Student: How can a binder grip a site that combines an exposed strand edge, hydrophobic patches and scattered charges? The target is RPABC3 from Stramenopiles, a subunit shared by RNA polymerases I, II and III.

Target: MATELFEDIFEVRQLNPDGKKFDKVTRVVCKGVSYELELTLDVNSEVYRLRQNEKFTLALVSTLDLEGKPDDGTFNQSGKPTLLDRYDYGMYGKVFQYDHEGGNMVAIYASFGGLLMCLRGEQRHLHMIHNDTRIYCLLRKQ

Starting minibinder: GKIVELLSASFFSENDWFRTEKYIFKAGGQEITAYFKESKKDPNDASAIVELPKNGEIDSIRFKVLKEDFVEKVKKFIQSQ

Computed backbone of the complex, before any changes:
Amino acid sequence: MATELFEDIFEVRQLNPDGKKFDKVTRVVCKGVSYELELTLDVNSEVYRLRQNEKFTLALVSTLDLEGKPDDGTFNQSGKPTLLDRYDYGMYGKVFQYDHEGGNMVAIYASFGGLLMCLRGEQRHLHMIHNDTRIYCLLRKQ
Amino acid sequence: GKIVELLSASFFSENDWFRTEKYIFKAGGQEITAYFKESKKDPNDASAIVELPKNGEIDSIRFKVLKEDFVEKVKKFIQSQ
Repeated sequence: MATELFEDIFEVRQLNPDGKKFDKVTRVVCKGVSYELELTLDVNSEVYRLRQNEKFTLALVSTLDLEGKPDDGTFNQSGKPTLLDRYDYGMYGKVFQYDHEGGNMVAIYASFGGLLMCLRGEQRHLHMIHNDTRIYCLLRKQ
Repeated sequence: GKIVELLSASFFSENDWFRTEKYIFKAGGQEITAYFKESKKDPNDASAIVELPKNGEIDSIRFKVLKEDFVEKVKKFIQSQ
């Protein structure tokens, strides 16, 4: 019944490395604090802002239910507390690609309503994440 | 961009921890559901949850926002999609 697939603290190293087509989405390139991981993540900057050198927790989970019960990504209509209440920003989407890059290195790609994530690093830190699965990406500033 | 119109706002649920309201917006001929959820213990702990239909599935985004800013911020978010 493990609901947590991944968690680390990341530090923003670059913002919009390729320039912007729109002012409403910011792409951040981040380095993991606990592990040697690289994260590239799109966020909606109309509603959530990350700044250069800012640290934040990223968690990937399979369910928001605090008791670990599976869910289908719909908002909990009873209004009871969920894992989402512990974070500042959350996205629900799908892992669509899992690449083995030689040795122990992998790259994982997910889309959350068109906002992209690439999480790259050693497989031993990323092995709970599976291709073609629905996940939540949850962010909280330090 | 698209015109985003608030169609309805209603009470949704309330328990010991949270009060939740349901809002329906219209954008580009599509109805979009958002929820405003606020903590009963901390009035600064409030958020929007916006549902985004995608190919027969629903993605969603949640962000912090206070009641007085909720409608305008959700409209801006929908327009940014």

Tutor: The binder's fifth strand pairs with the target's backbone at Gly90 and Tyr92, while its sheet and helix supply side-chain contacts. All structures and outcomes here are computed, not measured. Each variant is compared with the template, the best design so far.

Student: Is Asp59Tyr with Phe63Val and Lys64His better, worse or tied?

Tutor: Predicted worse. In the template, Asp59 bonds to target Arg134 and Gly113, Phe63 rests on target Val47, and Lys64 meets target Asp88. The variant cannot be placed reliably, and the replacements' effects cannot be separated.

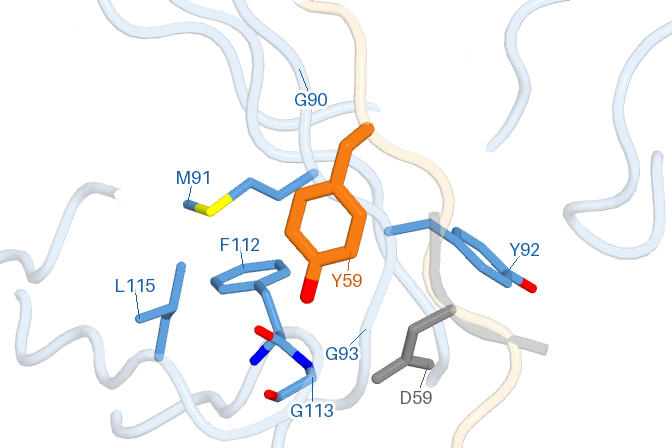
Asp59Tyr overlaid on the template's pose near target Tyr92 and Gly113, with the old side chain gray, the new orange and target residues blue. Only one of the repeated predictions is pictured each time, with dashes for its possible hydrogen bonds; some don't hold up in repeat predictions, and the text doesn't count them.

Student: What does Phe63His do to affinity?

Tutor: It lowers predicted affinity. No dependable pose emerges, but target Val47 plausibly prefers a hydrophobic phenyl ring to a smaller, polar imidazole.

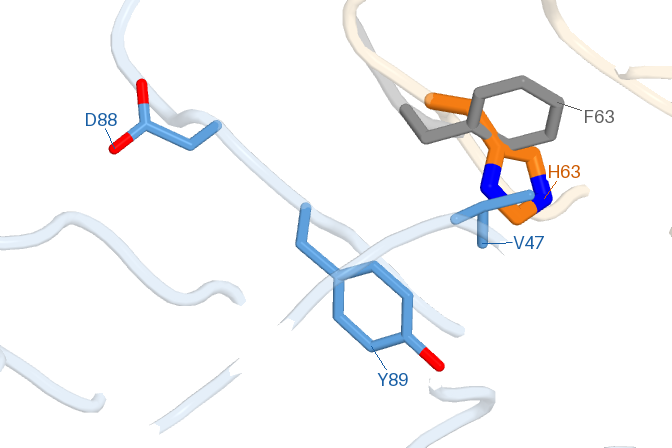
Phe63His overlaid on the template's pose near target Val47 and Tyr89.

Student: Is Tyr35Val an improvement?

Tutor: No, it is modelled as roughly equal. Valine still touches target Phe75, so the ring seems dispensable, although some packing elsewhere is lost. The template stays.

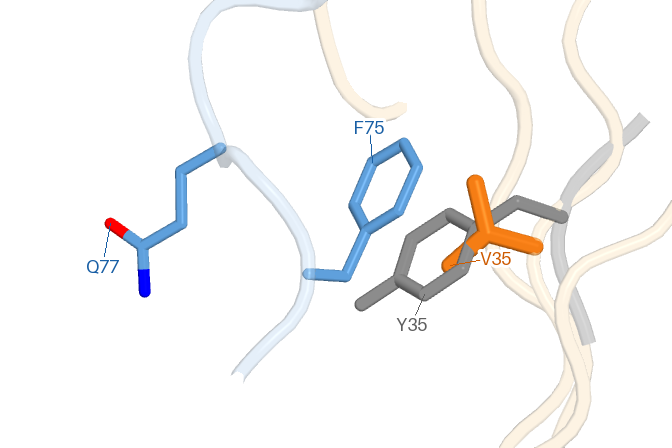
Tyr35Val beside target Phe75 and Gln77.

Student: How does Arg62Lys with Phe63Asn and Phe77Tyr rank?

Tutor: Worse in the prediction, with no reliable placement. Both phenylalanines cover target Val47 in the template, so added polarity may hurt, though Arg62's contacts with target Leu84 and Tyr87 are also at stake.

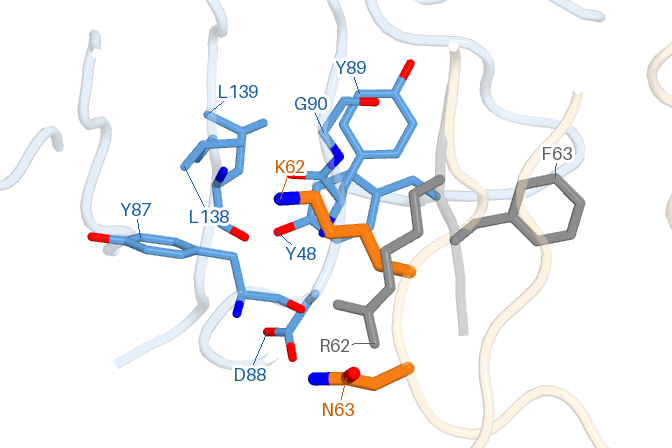
Arg62Lys and Phe63Asn overlaid on the template's pose near target Tyr87, Tyr89 and Gly90.

Student: Does Asp59Ser change affinity?

Tutor: Predicted affinity holds steady. Serine loses the salt bridge to target Arg134 and only grazes Gly113. A new hydrogen bond from binder Ser60 to target Gly73 may compensate. The template keeps Asp59.

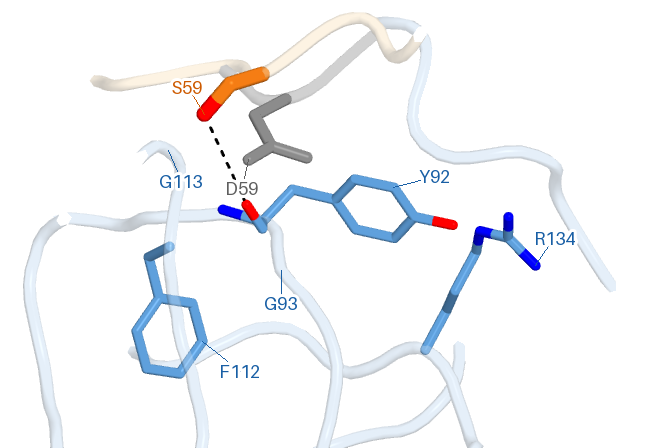
Asp59Ser beside target Tyr92, Gly113 and Arg134.

Student: Does Lys64Arg improve on the template?

Tutor: Yes, a predicted improvement, and it carries forward. Arginine still lies against target Asp88 and adds hydrogen bonds to the backbone of Asp85 and Tyr87. Its broad guanidinium group probably bridges carbonyls better than lysine's amine.

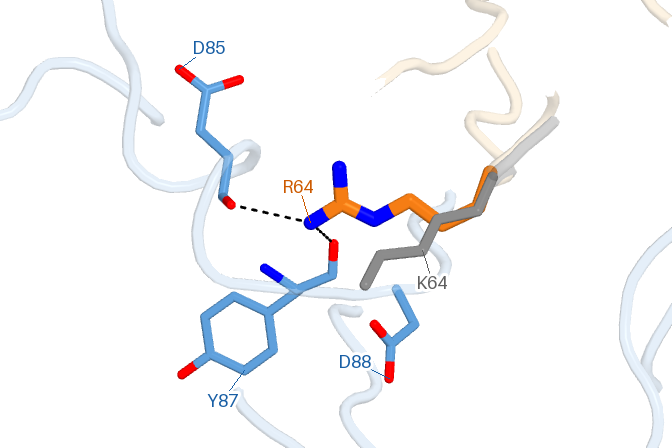
Lys64Arg beside target Asp85, Tyr87 and Asp88.

Student: Better, worse or tied for Phe77Leu?

Tutor: Better by prediction, so it joins the template. This helix position touches target Asn44 and Val47 either way. Leucine may fit more comfortably, but the contacts, some of which vanish elsewhere, do not explain the gain.

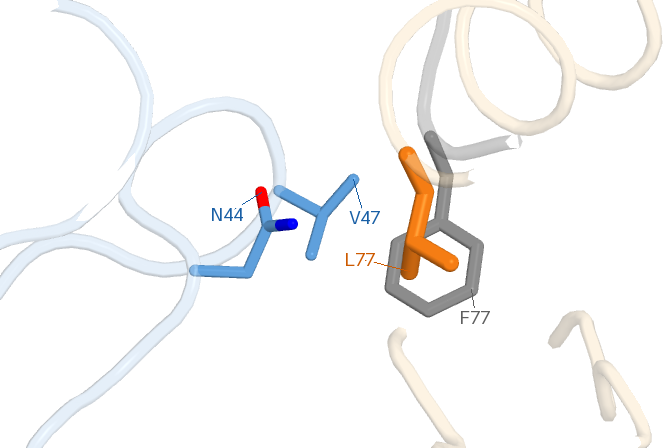
Phe77Leu beside target Asn44 and Val47.

Student: What happens to affinity with Glu57Trp?

Tutor: It is predicted to fall sharply. Glutamate, on the fifth strand, forms a salt bridge with target Lys94 and touches Arg134. Tryptophan touches both but offers no negative charge, which this basic patch apparently favors.

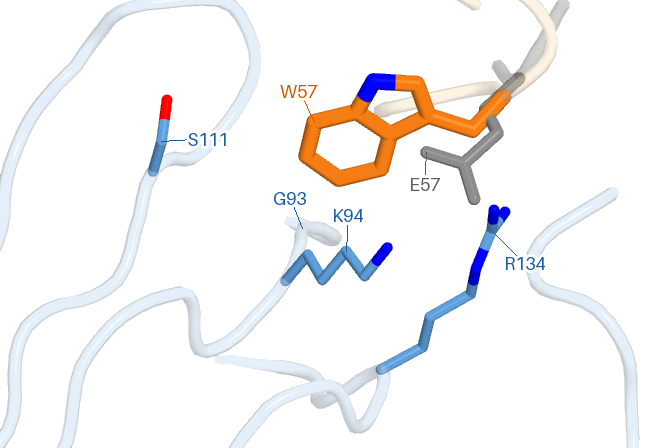
Glu57Trp beside target Lys94 and Arg134.

Student: Is Lys37Asn with Phe63Trp and Leu77Gln a step forward?

Tutor: No, a large predicted step backward, without a trustworthy pose. It removes the charge that Lys37 offers target Asp85 and puts extra bulk and polarity where Phe63 and Leu77 meet target Val47. Any of these could matter.

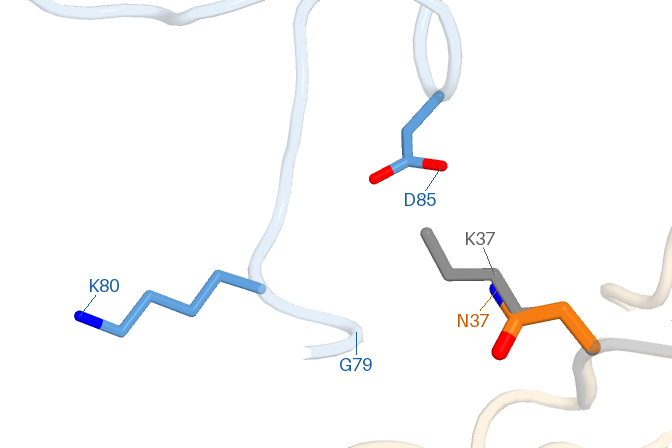
Lys37Asn overlaid on the template's pose near target Lys80 and Asp85.

Student: Where does Ile61Trp rank?

Tutor: Worse, as modelled. Isoleucine sits against target Tyr89, and tryptophan also reaches Met91 and Leu115. However, binder Glu57 loses target Lys94 and Arg134, suggesting that the bulky ring displaces part of the fifth strand.

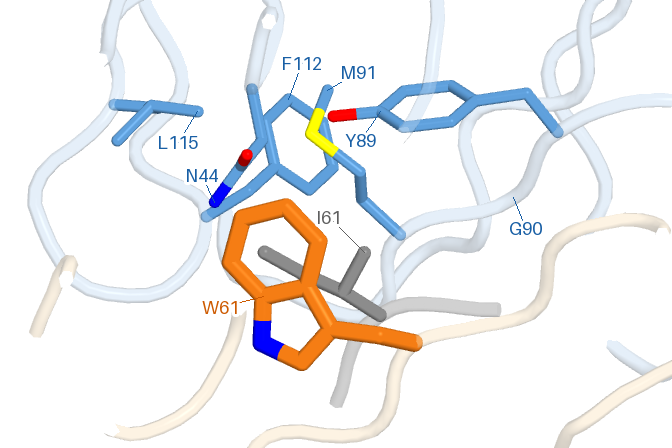
Ile61Trp beside target Tyr89, Met91 and Leu115.

Student: How does Arg62Ser affect affinity?

Tutor: It raises predicted affinity greatly and enters the template. Serine gives up a salt bridge to target Asp85 but still touches Leu84 and pairs with Gly90. Binder Phe18 now meets target Asp85, while binder Lys37 and Arg64 gain hydrogen bonds to the target's backbone at Lys80 and Asp88, respectively. A small side chain may let its neighbors settle closer.

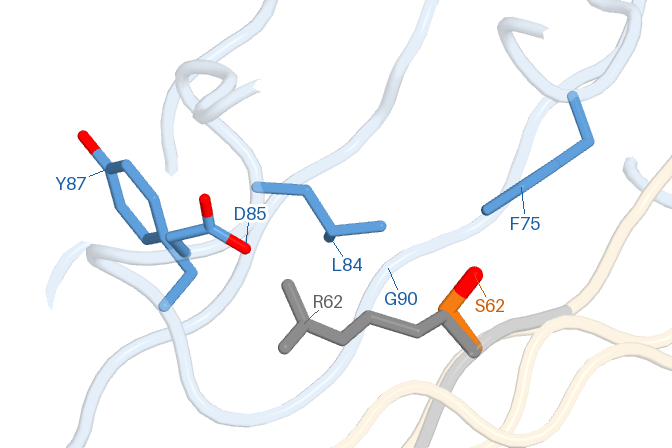
Arg62Ser beside target Leu84, Asp85 and Gly90.

Student: Is Lys37Met an improvement?

Tutor: No, it is predicted to be far worse, and its pose is uncertain. Lysine, on the third strand, bonds to target Asp85 and the Lys80 backbone. Methionine has similar length but can do neither, which points to the charged amine as important.

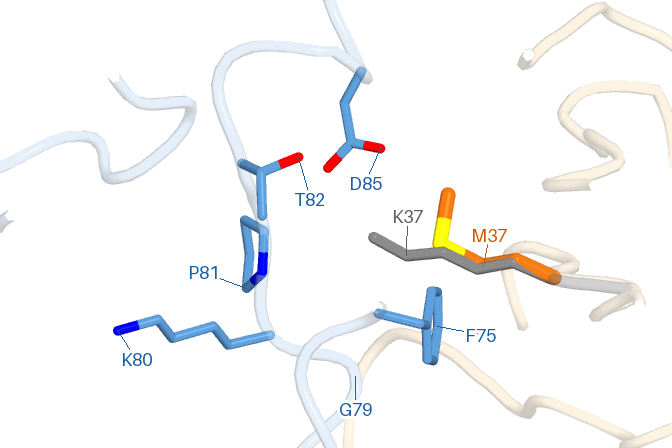
Lys37Met overlaid on the template's pose near target Lys80 and Asp85.

Student: Is Tyr35Ile with Ser62Leu and Gln79Glu better, worse or tied?

Tutor: Predicted worse. Ile35 still meets target Phe75, Leu62 adds target Met91, and Glu79 turns a glancing contact with target Lys24 into a salt bridge. Those contacts do not explain the loss; renewed bulk at 62 is a possible cause, but is not isolated.

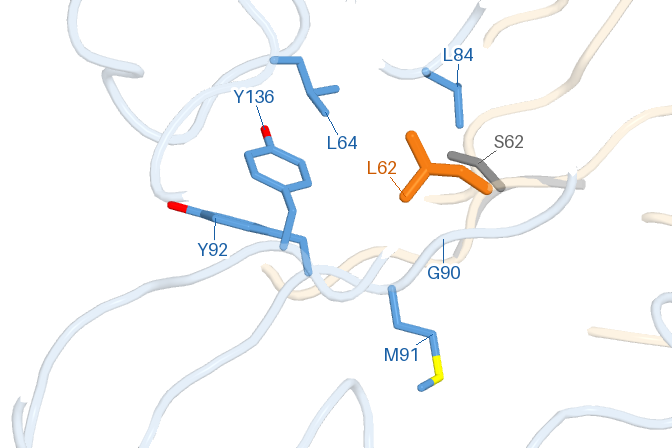
Ser62Leu beside target Leu84, Gly90 and Met91.

Student: What does Phe63Val alone do to affinity?

Tutor: It lowers expected affinity steeply. Valine retains target Val47 and adds Tyr89, but the binder's helix loses contacts, Lys73 with target Glu46 and Leu77 with target Asn44. The phenyl ring may fill space that keeps the helix seated.

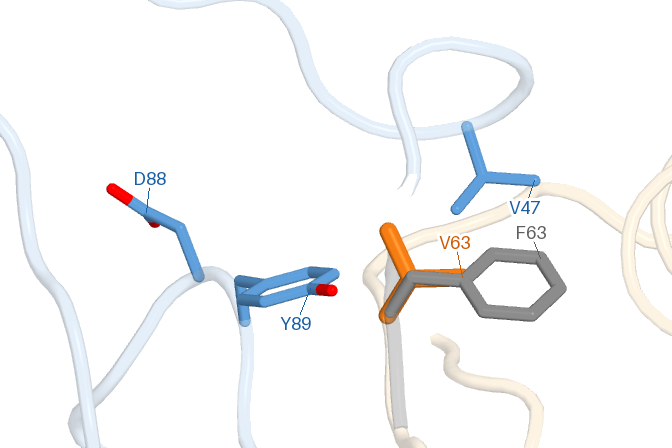
Phe63Val beside target Val47 and Tyr89.

Student: Does Tyr35Ile alone improve matters?

Tutor: No, the prediction is roughly equal, and Tyr35 stays. Like tyrosine and valine, isoleucine touches target Phe75, which seems to accept several hydrophobic shapes.

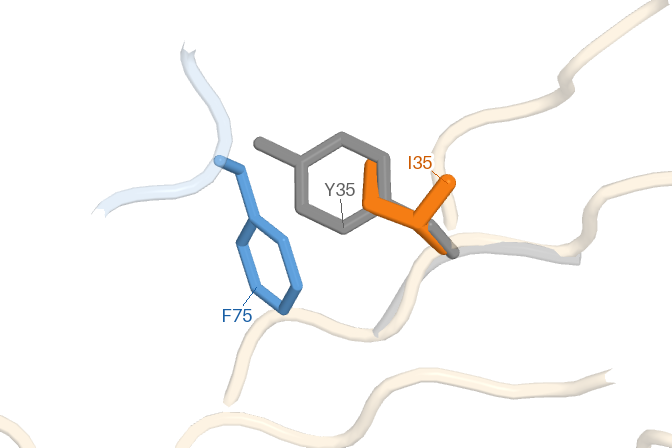
Tyr35Ile beside target Phe75.

Student: How does Ser13Gly rank?

Tutor: A computed tie, so Ser13 stays. In the template this first-strand serine only brushes target Gln77, Ser78 and Gly79. Glycine makes no lasting contact, but there is apparently little to lose.

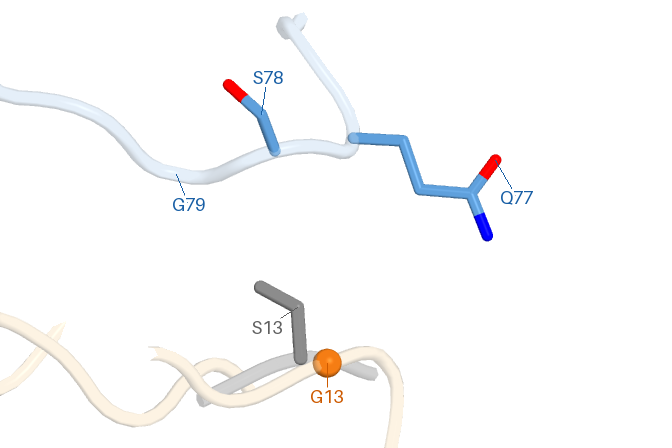
Ser13Gly beside target Gln77, Ser78 and Gly79.

Student: What do Phe12Leu, Lys54Tyr and Lys76Leu together do to affinity?

Tutor: They raise predicted affinity, and all are kept. Leu12 retains target Phe75 and Gln77, and Leu76 retains target Glu46. Tyr54 lies against target Gly113 and Gly114, where lysine has no stable contact, and binder Tyr35 gains a hydrogen bond to target Gln77. Glycines leave backbone exposed for a ring to cover, but no single replacement can take the credit.

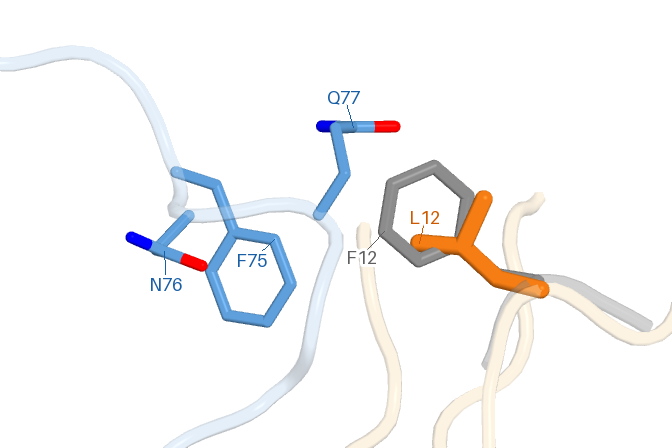
Phe12Leu beside target Phe75 and Gln77.

Student: Which design is best overall?

Tutor: The one carrying Phe12Leu, Lys54Tyr, Arg62Ser, Lys64Arg, Lys76Leu and Phe77Leu. It is predicted to be far better than the start, with a confidently modelled interface.

Its sequence: GKIVELLSASFLSENDWFRTEKYIFKAGGQEITAYFKESKKDPNDASAIVELPYNGEIDSISFRVLKEDFVEKVKLLIQSQ

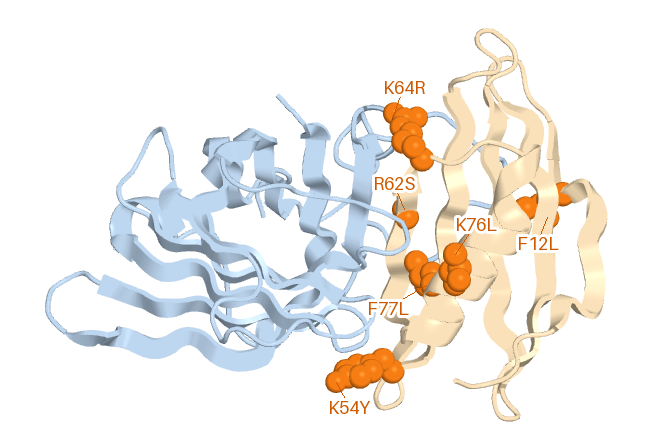
The final complex, with the target pale blue, the binder pale orange and side chains that differ from the start as orange spheres.

Student: What does this target want from a binder?

Tutor: The predictions favor a strand whose positions 60, 62 and 64 pair with target Tyr92, Gly90 and Asp88, with a small serine at 62 and arginine at 64 reaching backbone carbonyls. They favor matched charges, with Glu57 facing target Lys94 and Arg134, and Lys37 facing target Asp85. Hydrophobic groups fare best when sized to fit: Phe63 and Leu77 on target Val47, and Ile61 on target Tyr89.

Binder positions 13, 35 and 59 tolerate the single replacements tried, while Leu12, Tyr54 and Leu76 are supported only as a set. The predictions argue against uncharged replacements at 37 or 57, a smaller or polar residue at 63, tryptophan at 61 and bulk at 62, even when that bulk touches more of the target.